The target is a bacterial anti-sigma factor antagonist: MLPPLKDPQKTGDIIMDITVNQEGKTITIKVNGDIDENGAEMLKAQFGRLNLTTIKDVIIDFSNVHYIGSSGIGKLLLFYKNIAVNGGSITIVNTQDTVYSLFQELKLNSILTIQRV

The starting binder is a nanobody, numbered sequentially along its chain: QVQLQESGGGLVQAGGSLRLSCAASGNISSFFLIGWYRQAPGKERELVASITSDGIEIYADSVKGRFTISRDNAKNTVYLQMNSLKPEDTAVYYCAAIPQSGFLRSYPRDGIRIYWGQGTQVTVSS

Predicted complex (target, then binder):
Amino acid sequence: MLPPLKDPQKTGDIIMDITVNQEGKTITIKVNGDIDENGAEMLKAQFGRLNLTTIKDVIIDFSNVHYIGSSGIGKLLLFYKNIAVNGGSITIVNTQDTVYSLFQELKLNSILTIQRV
Amino acid sequence: QVQLQESGGGLVQAGGSLRLSCAASGNISSFFLIGWYRQAPGKERELVASITSDGIEIYADSVKGRFTISRDNAKNTVYLQMNSLKPEDTAVYYCAAIPQSGFLRSYPRDGIRIYWGQGTQVTVSS
């Protein structure tokens, strides 16, 4: 069995991808795949490309996220702080029960606006 | 297996300050989150402030600008500096620590381990 063909998104062992749509001052970020250590770095890089002074609302779609680790949660918390300082908001939507319950147990649902499917 | 001991609570007049300490029996740099929660009578326990293993500080909106979390890894101690205290800050304050390893791929099956201190009372009088 041959190894998989090289995939541009897999050059760094990354199987997650991120889709970004902007409509005015609203940005929707859809995360497709699990947010492990590599996925957290991809999120950080994507967040770093945003001009937070011109964005009012960020919507992060977790419909295809079945796992998030501590690094991913840390990047979300950092981004939350940065957008809030600039007067913006962040909402995590379509969160599956497992990830939603994780945020509830951590009591992070009082800091992050998180909505389940 | 981790023990957390809070200290520094007490009675203070509105506008005053207190500093809470949480001494941990383990290496606090190994936790994903360590910080402070509070519970007022008849209310659910809520997050006040916490700090991640990489030093990201988060605060509830109700305490931003007034409370500062910090840690001293050499002493395995986390602090909460509480300034400009209000009667609404009256609660039992709990130190809590969440290990990084406790919620990885095993989360749905094994849950999350949260270590709690015994709590310290903070009372802010008018």
């Amino acid at each position: 069995m041959l190894p998989p063909l090289k995939d541009p998104q897999k050059t760094g062992d990354i199987i997650m991808d991120i889709t970004v749509n902007q409509e005015g001052k609203t940005i929707t970020i859809k995360v497709n795949g699990d947010i492990d250590e590599n996925g957290a770095e991809m999120l950080k890089a994507q967040f770093g490309r945003l001009n937070l002074t011109t964005i009012k609302d960020v919507i992060i779609d977790f419909s295809n996220v079945h796992y998030i680790g501590s690094s991913g949660i840390g990047k979300l918390l950092l981004f939350y702080k940065n957008i809030a300082v600039n007067g913006g908001s962040i909402t995590i939507v379509n969160t599956q029960d497992t990830v939603y319950s994780l945020f509830q147990e951590l009591k992070l649902n009082s800091i992050l606006t998180i909505q389940r499917v | 297996q981790v023990q957390l001991q809070e200290s520094g609570g007490g009675l203070v007049q509105a506008g005053g300050s207190l500093r809470l300490s949480c001494a941990a029996s383990g290496n606090i740099s190994s936790f994903f989150l360590i910080g402070w929660y509070r519970q007022a009578p008849g209310k659910e326990r809520e997050l006040v402030a916490s700090i991640t293993s990489d030093g990201i500080e988060i605060y509830a909106d109700s305490v931003k600008g007034r409370f500062t979390i910090s840690r001293d890894n050499a002493k395995n101690t986390v602090y909460l500096q509480m300034n400009s205290l209000k009667p609404e800050d009256t609660a039992v304050y709990y130190c809590a620590a969440i290990p990084q390893s406790g919620f990885l791929r095993s989360y749905p099956r094994d849950g999350i381990r949260i270590y709690w201190g015994q709590g310290t009372q903070v009372t802010v009088s008018s």

All structures and outcomes here are computed predictions, and none has been measured at the bench.

The first step swaps P to Y at position 108 in CDR3, where the proline grazes the target's T98. Predicted affinity is essentially unchanged, and the swap is dropped. The tyrosine packs on the target's Y67, T98 and L102 and hydrogen-bonds to its I68 backbone, but binder Y107 loses its backbone bonds to the target, which may cancel the gain.

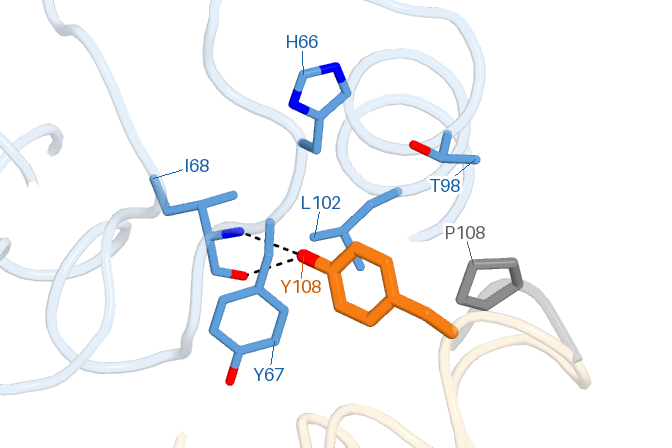
P to Y at 108 beside H66, Y67, I68, T98 and L102, with the old side chain gray, the new one orange and target residues blue. The close-ups each come from a single predicted structure, whose polar contacts are dashed; the text goes by what most predictions agree on, which may be fewer bonds.

Next comes T to P at position 52 in CDR2, at the edge of the target's L77. Predicted affinity falls sharply, and no reliable complex emerges. Proline lacks an amide hydrogen and restricts the backbone, so it may distort the loop.

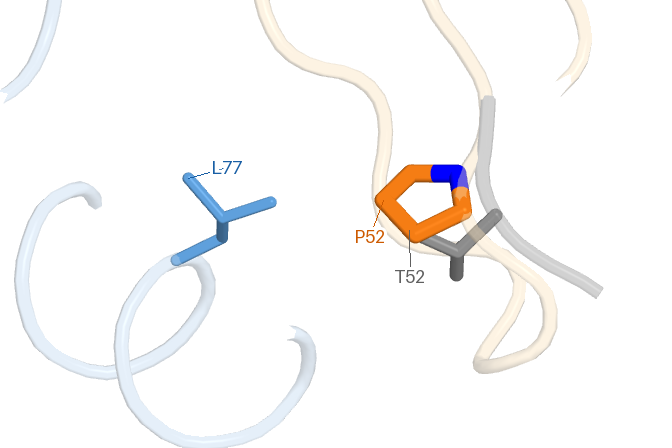
T to P at 52, with the target's L77.

In CDR1, L to W at position 33 replaces a leucine that only brushes the target's L108. Predicted affinity holds level, and the parent stays. The indole reaches the target's L77, L106 and L108, though binder Y107 again gives up its backbone bonds.

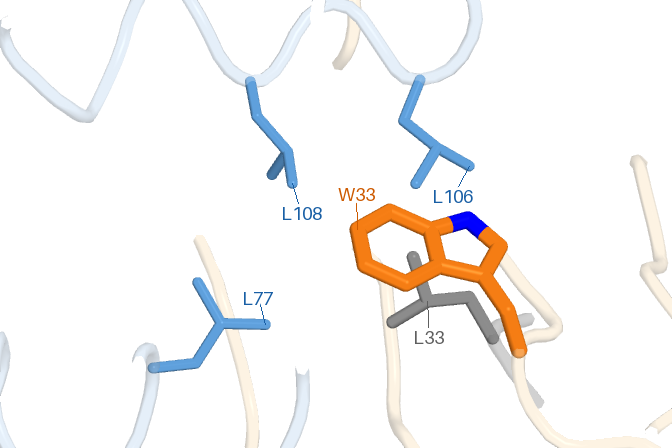
L to W at 33, with the target's L77, L106 and L108.

I to E at position 56 puts a charge where CDR2 rests on the target's L78. Predicted affinity falls. The glutamate still touches L78 and forms a salt bridge with the target's K81, but an exposed ion pair probably repays little of the cost of placing a carboxylate against leucine.

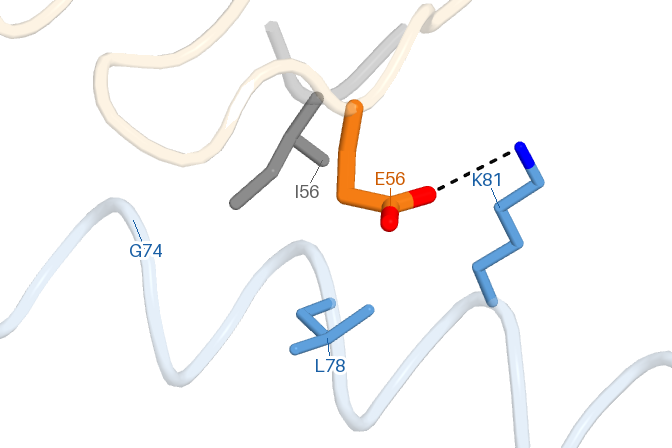
I to E at 56, with the target's G74, L78 and K81.

The next step pairs F to S at position 103 with P to G at position 108. The phenylalanine lies on the target's G69, S70 and L102, and the proline is near its T98. Predicted affinity falls. Neither replacement keeps a lasting contact, and the binder shifts. Losing a ring while loosening the backbone may leave CDR3 poorly supported.

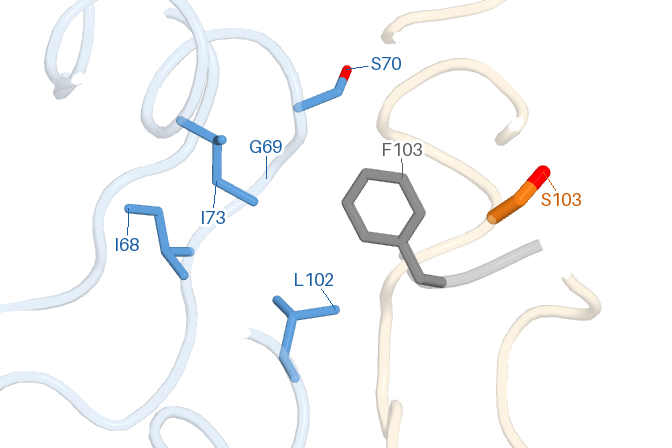
F to S at 103, with the target's I68, G69, S70, I73 and L102.

Y to H at position 59, a CDR2 site skimming the target's I111, comes with R to N at position 105, whose arginine pairs with the target's D34 and lies against Y67. Predicted affinity hardly moves, and neither swap is kept. H59 remains peripheral and N105 lets go of the target, suggesting that the salt bridge is dispensable here.

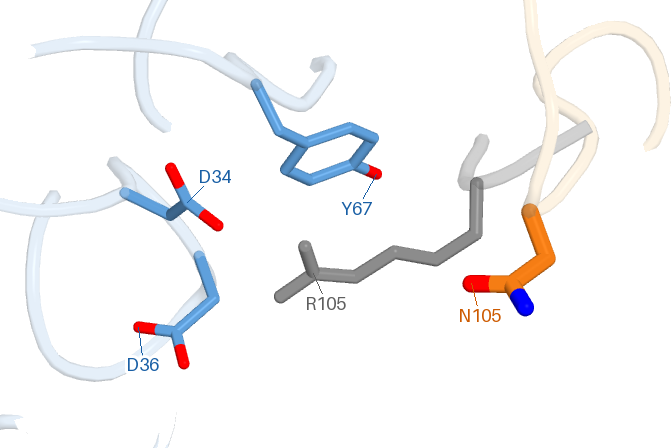
R to N at 105, with the target's D34, D36 and Y67.

Now L to I at position 33, near the target's L108, joins Y to R at position 107. This CDR3 tyrosine lies along the target's T98, S101, L102 and E105, hydrogen-bonding to the helix backbone. Predicted affinity falls. Both new residues disengage; the lost aromatic packing is the likelier cause, though the pairing leaves that open.

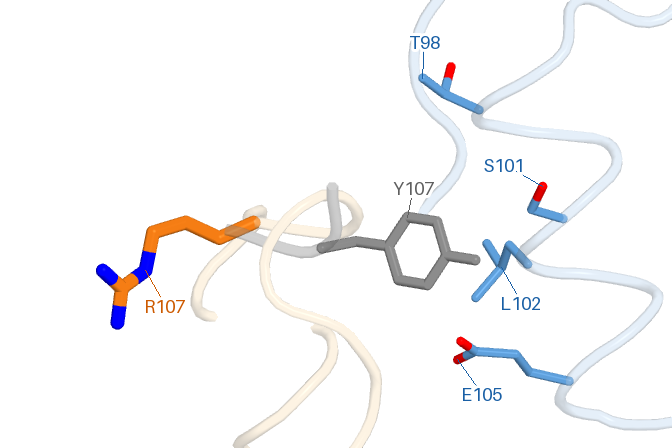
Y to R at 107, with the target's T98, S101, L102 and E105.

F to V at position 32 replaces a CDR1 ring resting on the target's S70 and I73, while I to T at position 114 alters a CDR3 residue just within reach of its E105. Predicted affinity falls steeply, leaving no trustworthy pose. Valine may be too short to cover that helix, but the threonine could also be responsible.

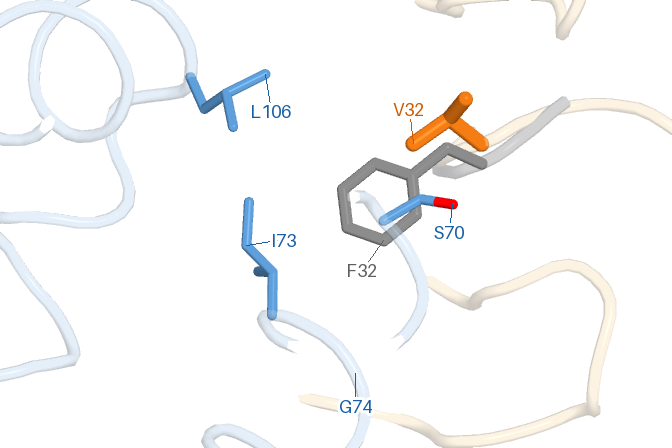
F to V at 32, overlaid on the parent's pose, with the target's S70, I73, G74 and L106.

Then come F to Y at position 103, against the target's G69, S70 and L102, and L to V at position 104, grazing its Y67. Predicted affinity falls. The binder moves, leaving Y103 with only a glancing contact to Y67 and V104 similarly marginal. Perhaps the added hydroxyl does not fit where the phenylalanine sat.

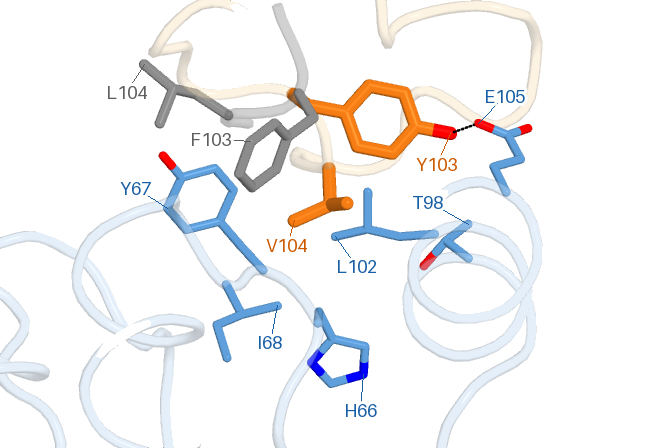
L to V at 104 and F to Y at 103, with the old binder overlaid on the new pose, near the target's H66, Y67, I68, T98, L102 and E105.

L to S at position 104 changes only that leucine at the fringe of the target's Y67. Predicted affinity rises, and this becomes the parent. Serine touches Y67 just as lightly, but binder Q100 now hydrogen-bonds to the target's S70, R105 pairs with its D36, and I58 reaches its I111. Some other contacts lapse, so the benefit looks indirect, perhaps from CDR3 settling differently.

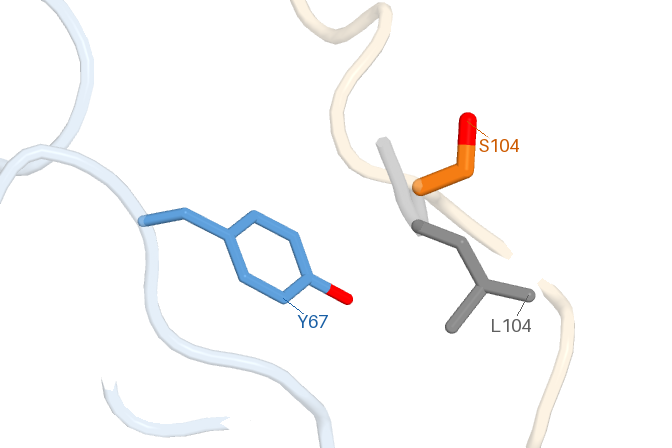
L to S at 104, with the target's Y67.

On this parent, L to M at position 33 accompanies F to S at position 103. The leucine has no persistent contact, while the phenylalanine spans the target's G69, S70, I73, L102 and L106. Predicted affinity rises, and both swaps are kept. M33 lightly meets the target's L77 and L108, and S103 sits free. In a shifted pose, binder F32 reaches the target's G74 and I98 regains its L106. The same serine was part of an earlier decline, so its effect probably depends on its surroundings.

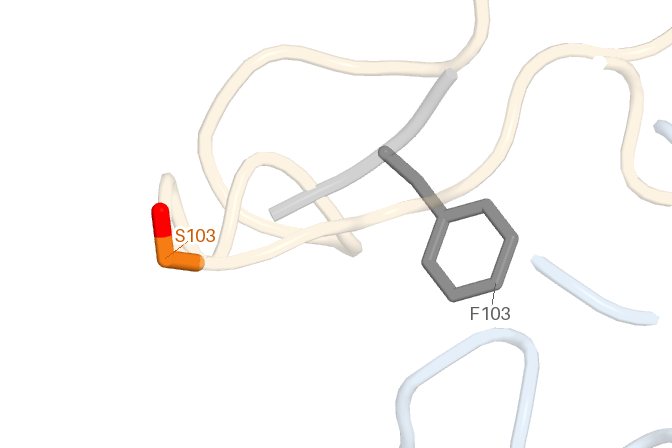
F to S at 103, with the old binder overlaid on the new pose and no target residue near enough to draw.

Y to E at position 107, now only brushing the target's Y67 and L102, is combined with R to S at position 109, which has no regular partner. Predicted affinity falls. Both replacements merely graze Y67, and binder Q100 loses its bond to the target's S70. Together they make CDR3 more negative, which may be unwelcome near the target's acidic residues.

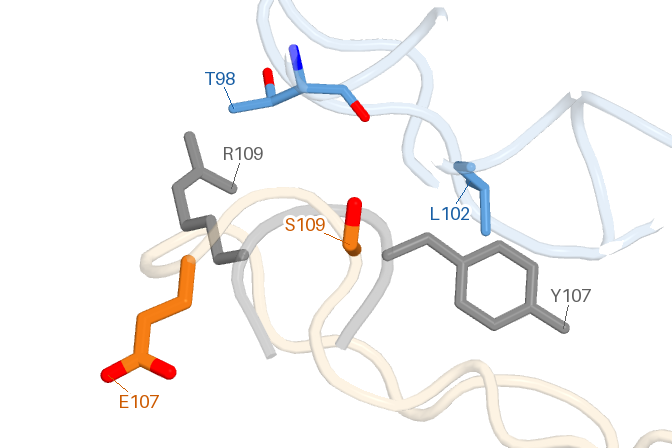
Y to E at 107 and R to S at 109, with the old binder overlaid on the new pose, near the target's T98 and L102.

I to V at position 56, on the target's L78 and K81, is paired with P to Y at position 108, now against its Y67. Predicted affinity rises, giving a new parent. Valine preserves the isoleucine's contacts, and Y108 packs on the target's Y67, T98 and L102 while bonding to the I68 backbone. The tyrosine is the plausible contributor, perhaps because Y107 no longer has backbone bonds to lose, but the swaps are not separated.

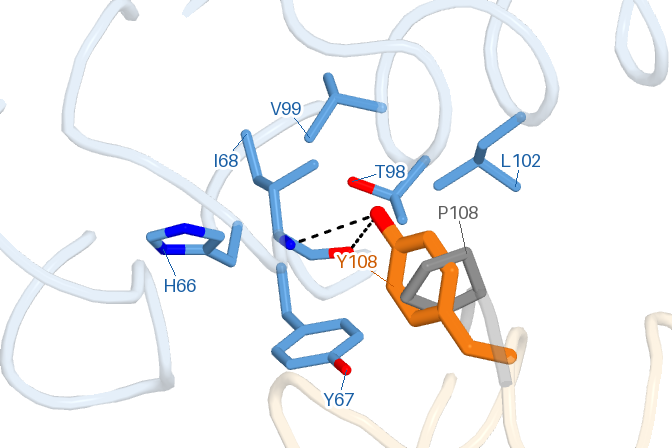
P to Y at 108, with the target's H66, Y67, I68, T98, V99 and L102.

S to G at position 101 removes a CDR3 serine that hydrogen-bonds to the target's S70, and Y to D at position 108 removes the ring on its Y67, T98 and L102. Predicted affinity falls a long way. Glycine scarcely meets S70 and aspartate retains only Y67, so polar anchoring and hydrophobic cover disappear together.

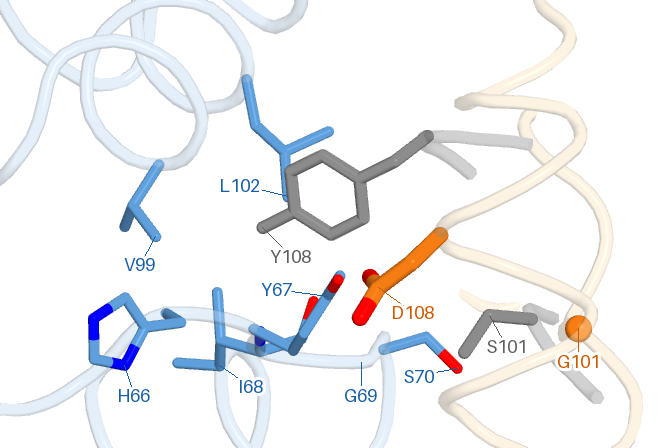
Y to D at 108 and S to G at 101, with target residues including Y67, I68, S70 and L102.

Y to H at position 107, currently on the target's S70 and L102, goes with I to L at position 114, at the margin of its L106. Predicted affinity falls heavily. L114 packs on L106, but the pose moves, H107 only skims the target's Y67, and binder S104 loses its packing. The smaller, more polar ring may be unable to brace the loop, although the leucine could also drive the shift.

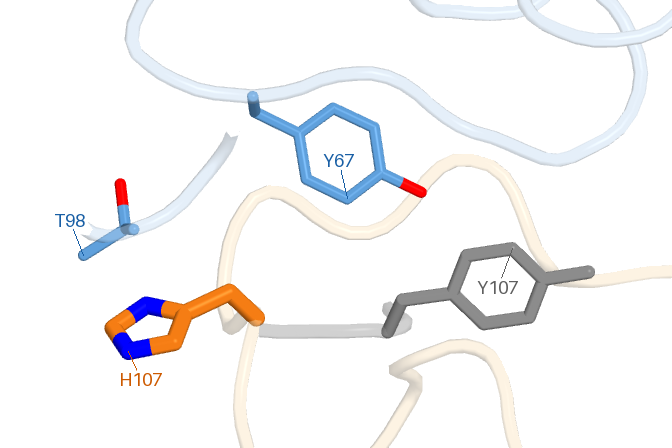
Y to H at 107, with the old binder overlaid on the new pose, near the target's Y67 and T98.

I to L at position 112 alters a CDR3 contact with the target's L102, E105 and L106. Predicted affinity stays about the same, and the parent is retained. Leucine keeps only L106, which suggests some freedom in the shape of this hydrophobic residue.

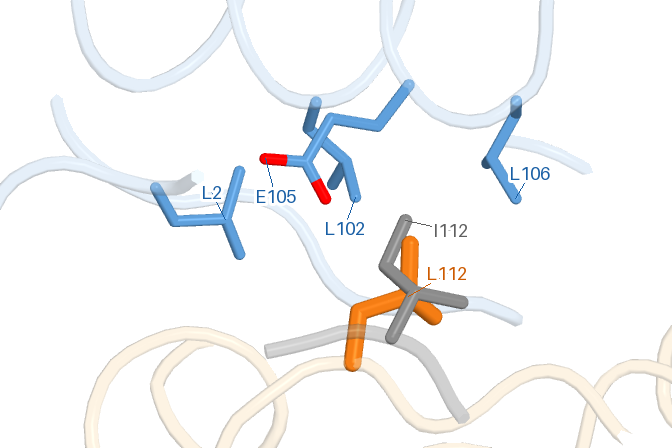
I to L at 112, with the target's L2, L102, E105 and L106.

S to T at position 101 adds a methyl to the serine bonded to the target's S70. Predicted affinity falls. Threonine keeps those bonds and packs on the target's G69, yet binder F32, I58 and S104 each lose packing. The branch may nudge the binder out of register.

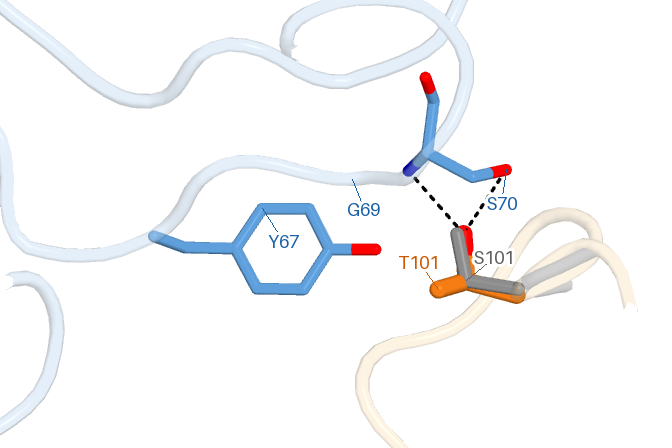
S to T at 101, with the target's Y67, G69 and S70.

Y to L at position 59, beside the target's I111, comes with S to P at position 104, on its D36 and Y67. Predicted affinity is little changed, so neither is adopted. L59 stays peripheral, while P104 extends its packing to the target's D34 and I68 without evident benefit.

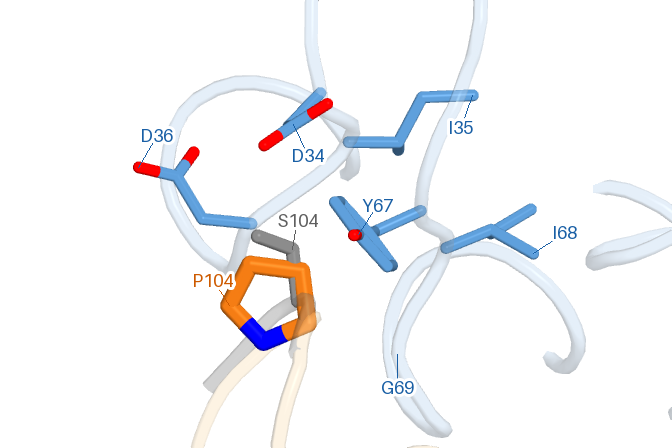
S to P at 104, with the target's D34, I35, D36, Y67, I68 and G69.

The best design carries M33, V56, S103, S104 and Y108, and has a confidently modelled interface and a predicted affinity far above the start: QVQLQESGGGLVQAGGSLRLSCAASGNISSFFMIGWYRQAPGKERELVASITSDGVEIYADSVKGRFTISRDNAKNTVYLQMNSLKPEDTAVYYCAAIPQSGSSRSYYRDGIRIYWGQGTQVTVSS

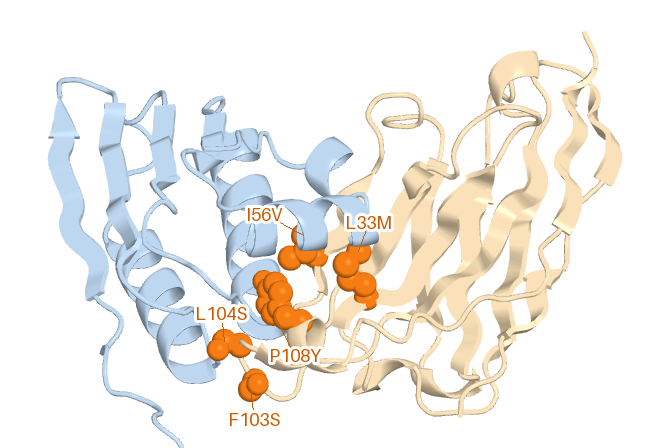
The final complex, with the target pale blue, the binder pale orange and the changed side chains as orange spheres.

The predictions favor hydrophobic cover for this target's helices, with a closely fitted polar contact at its S70. On the binder, that means F32 over the target's I73 and G74, aliphatic residues at 56 and 58 against its L78 and L77, and I98 and I112 around its L106. Serine suits binder position 101, and serine outperforms leucine at 104. Tyrosines at 107 and 108 appear well suited to the target's surface around Y67 and L102, though that evidence comes from paired swaps.

The predictions argue against proline at binder position 52, glutamate at 56 and threonine at 101, and more tentatively against shrinking F32 or putting charge at 107 or 108. Extra packing or another salt bridge does not reliably raise predicted affinity, so each is best judged by what happens to the rest of the interface.